Q: A tyrosine near the end of the target chain shares its binding site with a strand of alternating hydrophobic and acidic residues. The target is a toxin from Azospirillum, possibly just one domain of it, and the binder is a 125-residue nanobody.

Target: MHCWDDAKNEANRAKHGIDFAAAVLVFEALTVEFEVADSLARYGEVRLNAFGTIADRLFLCVYTPRCGWRHIISLRRASKKEVQLYG

Starting nanobody: DVQLVESGGGLVQPGGSLRLSCAASGRTFVGPPMGWFRQAPGKAREFVVAINFKGTTKDAVSLEGRFTISRDNAKNTVYLQINSLRPEDTAVYYCASKKANPLDLIPSESDADYWGQGTLVTVSS

Modelled complex:
């Protein structure tokens, strides 16, 4: 299941136009998942990049795993470069 | 955490073929670089073949193309097809993966983050 900070979700909606509730769709069509470089040193936690498709568009969800849950940190459309690399 | 489990090893005749499988479980594990290594009795573990997220592969030149890697992302599984088996292919075969940089390959042991327990292949007449 998924969880998040409400303030971070509101910031994500303002910046990217996407609600964190949509993260389930990324994970239903996951293309690749890998660790964020140096995330433990930078943030004090392991963070993961999850790329998945929603309606033929690639999205990136960044999250940290917590006790069998995914704590969502950000959710956005993949950039052009990210589509070339991970699409 | 991630677990890799190899299967498909066994006793085969020279000239035969064998398909090994490596299934990933644990944390969601989609699209990472994967590789196969082997360790013959009394020898160092050596690179066999690798595949990255995009399906780019690399194999050990000395194996003459007899070893082919493929992947099925829906099943979270990679395969090693071994053809024209020879007695010198007798070894424990290990699956390996990398936790980051999905476009990389795994050309050496030091590039791998996760290892399976191995599956034994014995080639004898």

How do they meet?

A: That tyrosine, target Y86, lies in a helix and contacts binder F53 in CDR2 and P102 in CDR3. Both also touch V32 on the target strand, where E33 and E35 form backbone hydrogen bonds with binder V30 and K99, respectively. Numbering is sequential along each chain, with no antibody scheme. All structures and outcomes here are computed, and none is measured.

Q: What does F29L do in CDR1?

A: The modelled interface improves. F29 only grazes target E33, whereas leucine rests against E33 and L48, perhaps because it fits there more easily than a ring. Binder V30 also gains a hydrogen bond to target E33, and binder L103 now meets target Y86. This mutant becomes the best design so far, the base for further substitutions.

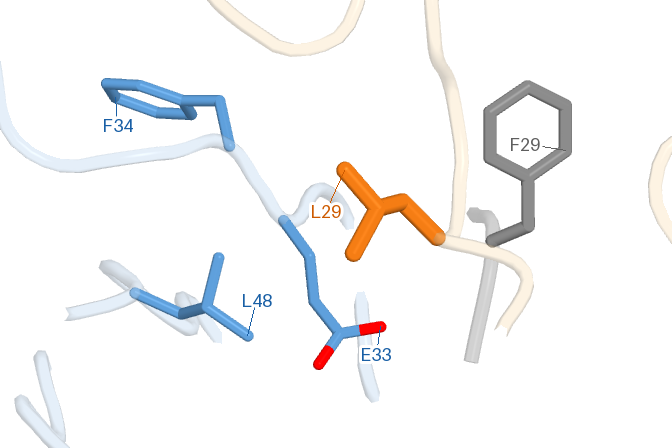
F29L beside target E33, F34 and L48, with the old side chain gray, the new one orange and target residues blue. Only one of the repeated predictions is pictured each time, with dashes for its possible hydrogen bonds; the text follows the consensus of the predictions, so the two can differ.

Q: And F53S?

A: The modelled interface deteriorates, so F53 stays. Its ring lies against target T31, V32 and Y86, while serine hardly reaches V32 and is probably too small for the space. Binder K54 also loses a hydrogen bond to the target L85 backbone, and binder P102 its packing against target V32.

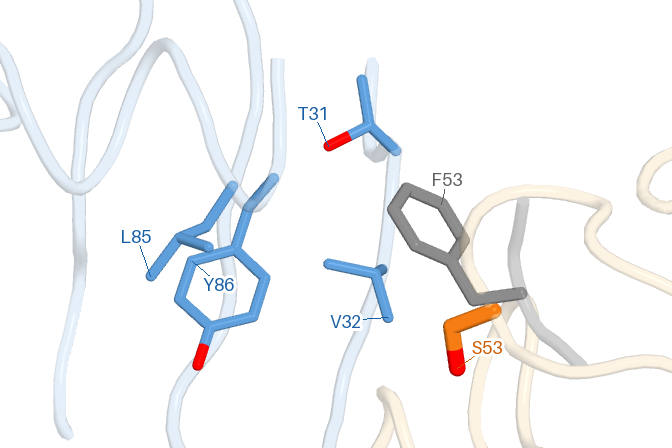
F53S with target T31, V32, L85 and Y86.

Q: What about L29D+L103Y?

A: The deterioration is large, and the binder has no reliable predicted placement. Beforehand, L29 contacts target E33 and L48, and L103 contacts target L85 and Y86. Aspartate may be repelled by E33, or tyrosine may crowd the helix, but the effects cannot be separated.

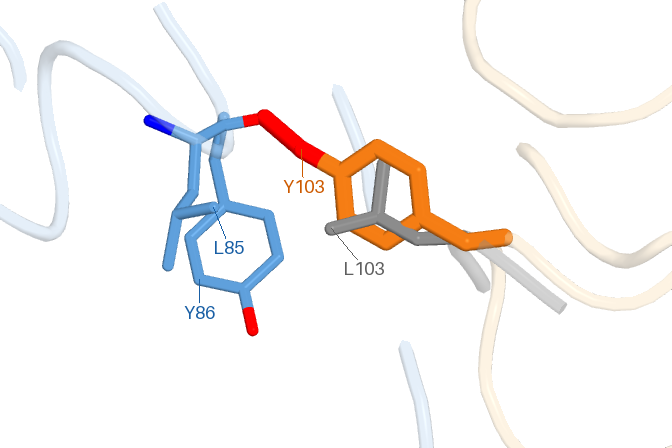
The L103Y substitution beside target L85 and Y86.

Q: How does R27G+K99W fare?

A: The modelled interface deteriorates sharply, leaving the new contacts uncertain. R27 only skims target P65, R66 and C67, but K99 holds target E35 through packing, a backbone hydrogen bond and a salt bridge. Losing that charge pair is a plausible cause, though glycine could also loosen CDR1.

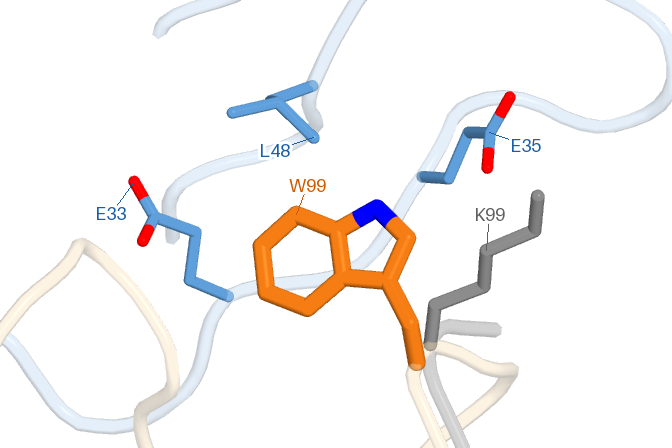
The K99W substitution with target E33, E35 and L48.

Q: What happens with A100I in CDR3?

A: The modelled interface is essentially unchanged. Alanine lightly touches target F34 and E35, and isoleucine settles against E35 without evident benefit. The best design so far keeps A100.

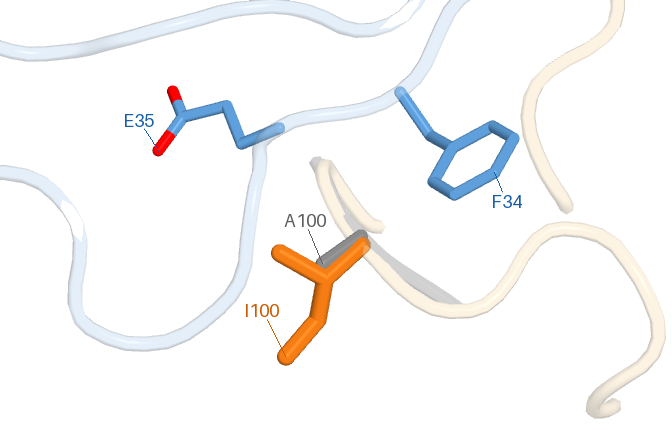
A100I next to target F34 and E35.

Q: And K54R?

A: The prediction holds level, and K54 is retained. Lysine hydrogen-bonds to the backbone of target L85. Arginine reaches the backbones of Q84, L85 and G87, and binder R27 gains contact with target P65. Either positive side chain seems to suit this helix end, and extra hydrogen bonds bring no clear advantage.

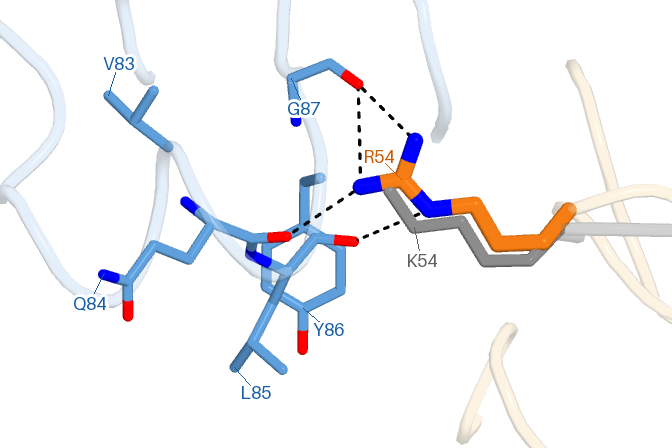
K54R alongside target V83 through G87.

Q: What does K99I do?

A: It makes the modelled interface deteriorate. Isoleucine still leans on target E35, but the salt bridge and backbone hydrogen bond disappear, as does the bond from binder K54 to target L85. Packing alone apparently cannot replace a positive charge facing this glutamate.

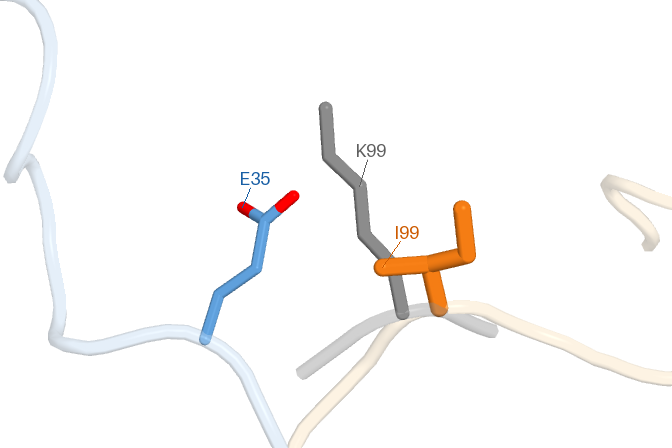
K99I beside target E35.

Q: How about V30N?

A: The modelled interface deteriorates, with no dependable arrangement for the mutant. Valine sits against target L30 and V32 while its backbone bonds to E33. Asparagine is similar in size but polar, so it probably suits that hydrophobic patch less well.

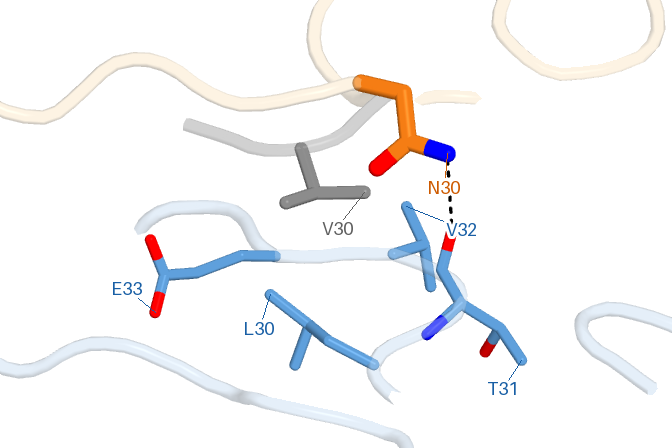
V30N with target L30, T31, V32 and E33.

Q: And L29Y?

A: Here the modelled interface deteriorates too. Tyrosine keeps leucine's contacts with target E33 and L48 and adds packing and a hydrogen bond to E35, so the contacts do not explain the result. Since phenylalanine also trails leucine, an aromatic ring may fit this position poorly.

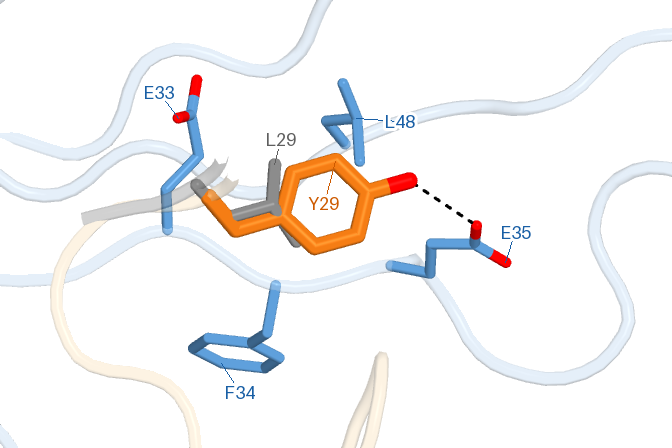
L29Y among target E33, F34, E35 and L48.

Q: What comes of F53W?

A: A large deterioration of the modelled interface. Phenylalanine fits against target T31, V32 and Y86, but the tryptophan mutant cannot be placed with confidence. Taken with serine, this suggests a space that needs filling yet has limited room.

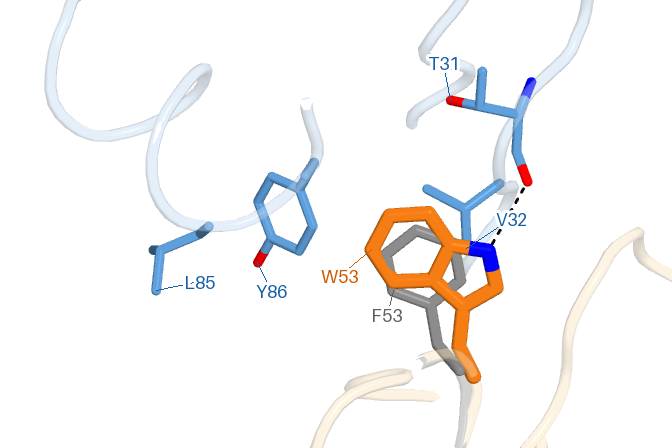
F53W near target T31, V32, L85 and Y86.

Q: What about L29S+K54M?

A: The modelled interface deteriorates greatly, and its geometry is unresolved. Serine lacks the hydrophobic bulk that L29 lays against target E33 and L48. Methionine lacks both the charge of K54 and the group that bonds to target L85. Either loss could be responsible.

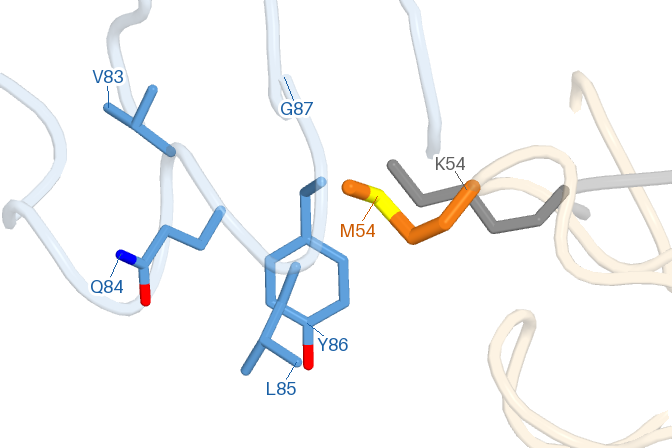
The K54M substitution beside target V83 through G87.

Q: And K54E alone?

A: The predicted deterioration is severe, with no trustworthy binding position. Glutamate cannot donate lysine's hydrogen bond to the target L85 backbone. Its negative charge is also likely to be unwelcome at a helix's C-terminal end, where carbonyl oxygens are exposed.

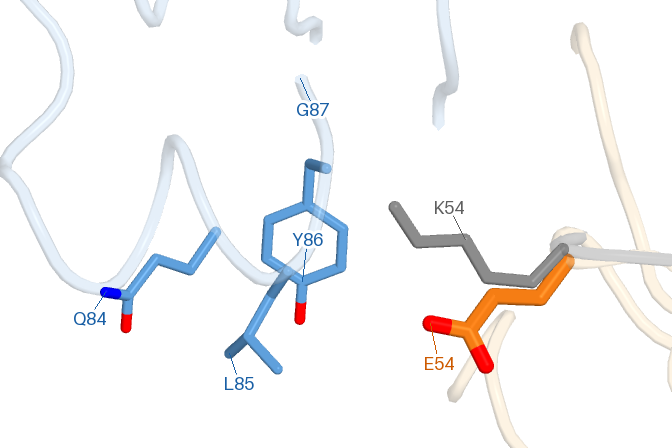
K54E with target Q84, L85, Y86 and G87.

Q: How does A100Y+P102K turn out?

A: The modelled interface deteriorates steeply, and new contacts cannot be assigned. A100 only brushes target F34 and E35, whereas P102 nestles among V32, F34 and Y86. Lysine would bring charge into that hydrophobic cluster and remove proline's rigidity, though the added tyrosine may contribute.

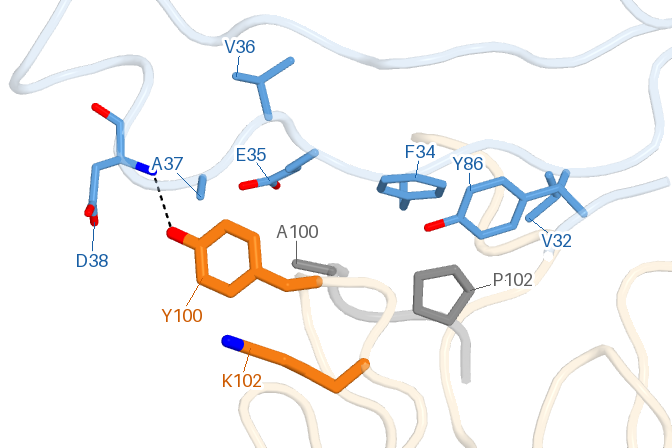
A100Y+P102K with nearby target residues including V32, F34, E35 and Y86.

Q: What does K54I do?

A: It causes a large deterioration, with no convincing model of the complex. Isoleucine's side chain cannot bond to the target L85 backbone as lysine's does. With arginine tolerated and glutamate also poor, positive charge looks like the useful property.

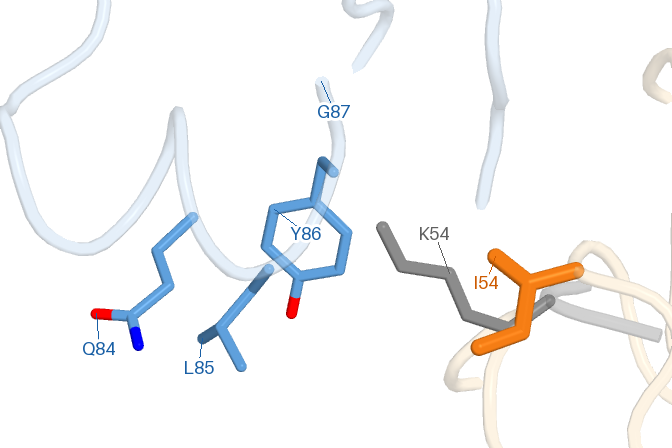
K54I laid onto the earlier design's pose, beside target Q84 through G87.

Q: And L29G+G31Q?

A: The modelled interface deteriorates heavily, and the binder's placement is uncertain. Glycine removes the side chain that meets target E33 and L48. Glutamine adds bulk where G31 just touches target V32, and might strain the loop. Neither substitution can be blamed alone.

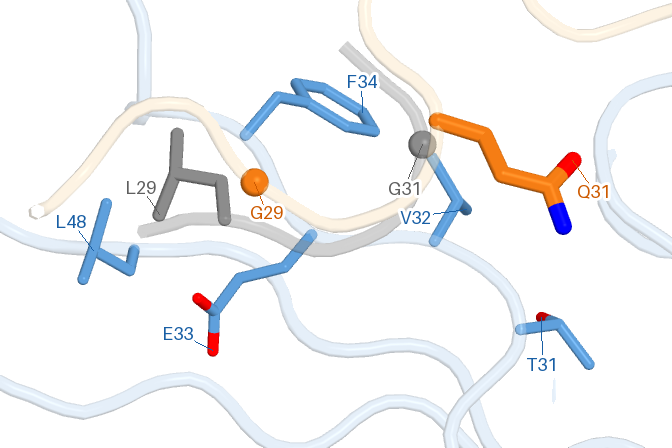
L29G+G31Q with target T31 through F34 and L48.

Q: What about A100S+L103R?

A: The modelled interface improves, making this the best design so far. Serine, like alanine, only grazes target F34 and E35. Arginine preserves leucine's packing against target L85 and Y86 and adds a hydrogen bond to the L85 backbone, while binder K54 loses its own. A long hydrocarbon stem with a charged tip plausibly suits this helix end, but arginine's share is not isolated from serine's.

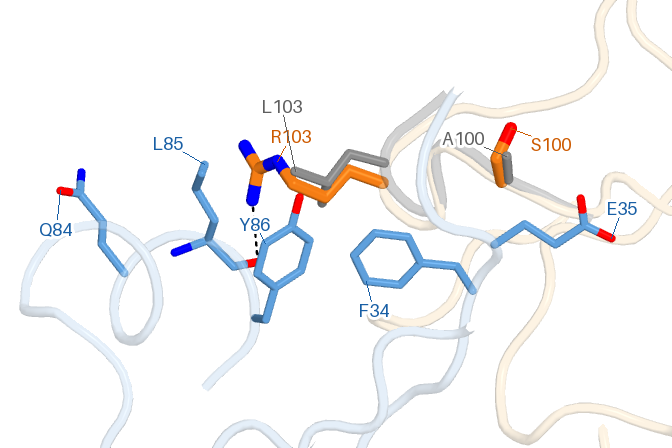
A100S+L103R with target F34, E35, Q84, L85 and Y86.

Q: How does P107E fare?

A: It improves the modelled interface and is carried forward. Neither proline nor glutamate makes lasting contact with the target from this CDR3 position, so contacts offer no explanation.

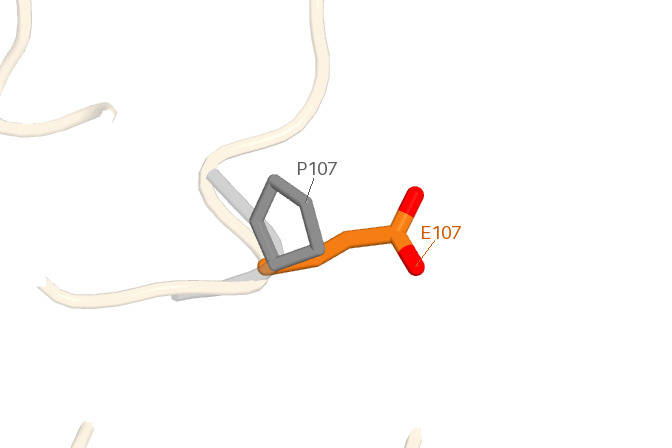
P107E, with no target residue close enough to be drawn.

Q: And P102Y?

A: The modelled interface deteriorates drastically, and no reliable pose emerges. Proline lies against target V32, F34 and Y86. Tyrosine may be too large for that spot or may let the loop change shape, and both ideas also fit the paired mutant containing P102K.

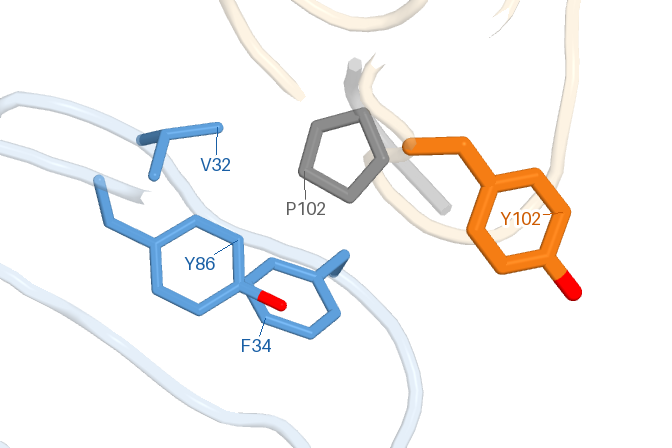
P102Y laid onto the earlier design's pose, beside target V32, F34 and Y86.

Q: Which design is best overall?

A: The one carrying F29L+A100S+L103R+P107E. Its modelled interface is greatly improved over the start, although confidence in that interface is only moderate.

Its sequence: DVQLVESGGGLVQPGGSLRLSCAASGRTLVGPPMGWFRQAPGKAREFVVAINFKGTTKDAVSLEGRFTISRDNAKNTVYLQINSLRPEDTAVYYCASKKSNPRDLIESESDADYWGQGTLVTVSS

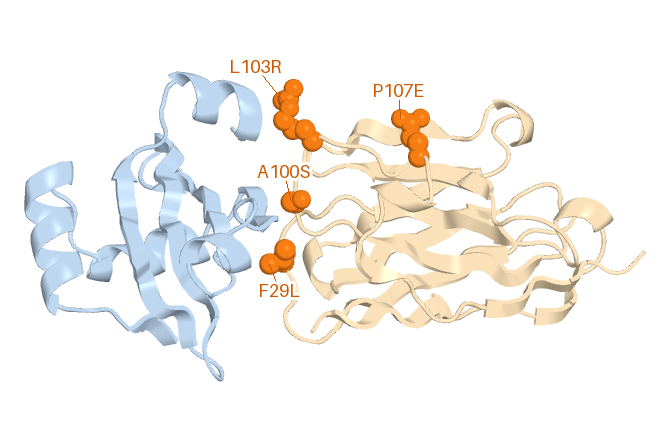
The whole final complex, with the target pale blue, the binder pale orange and side chains that differ from the start as orange spheres.

Q: What does this target want from a binder?

A: Along the target strand, the predictions favor leucine at binder position 29 against E33 and L48, a small hydrophobic valine at 30 with its backbone bonded to E33, and lysine at 99 paired with E35. Against target V32 and Y86, they favor binder F53 and the compact P102.

At the target's helix end, they favor lysine or arginine at binder position 54, judged before R103 takes over the bond to target L85. R103 is supported only together with S100, and E107 helps for no visible reason.

The predictions argue against aromatic rings at binder position 29, polar asparagine at 30, a much smaller or larger residue at 53, an acidic or hydrophobic one at 54, loss of charge at 99 and bulk at 102. Extra contacts alone do not ensure a better modelled interface.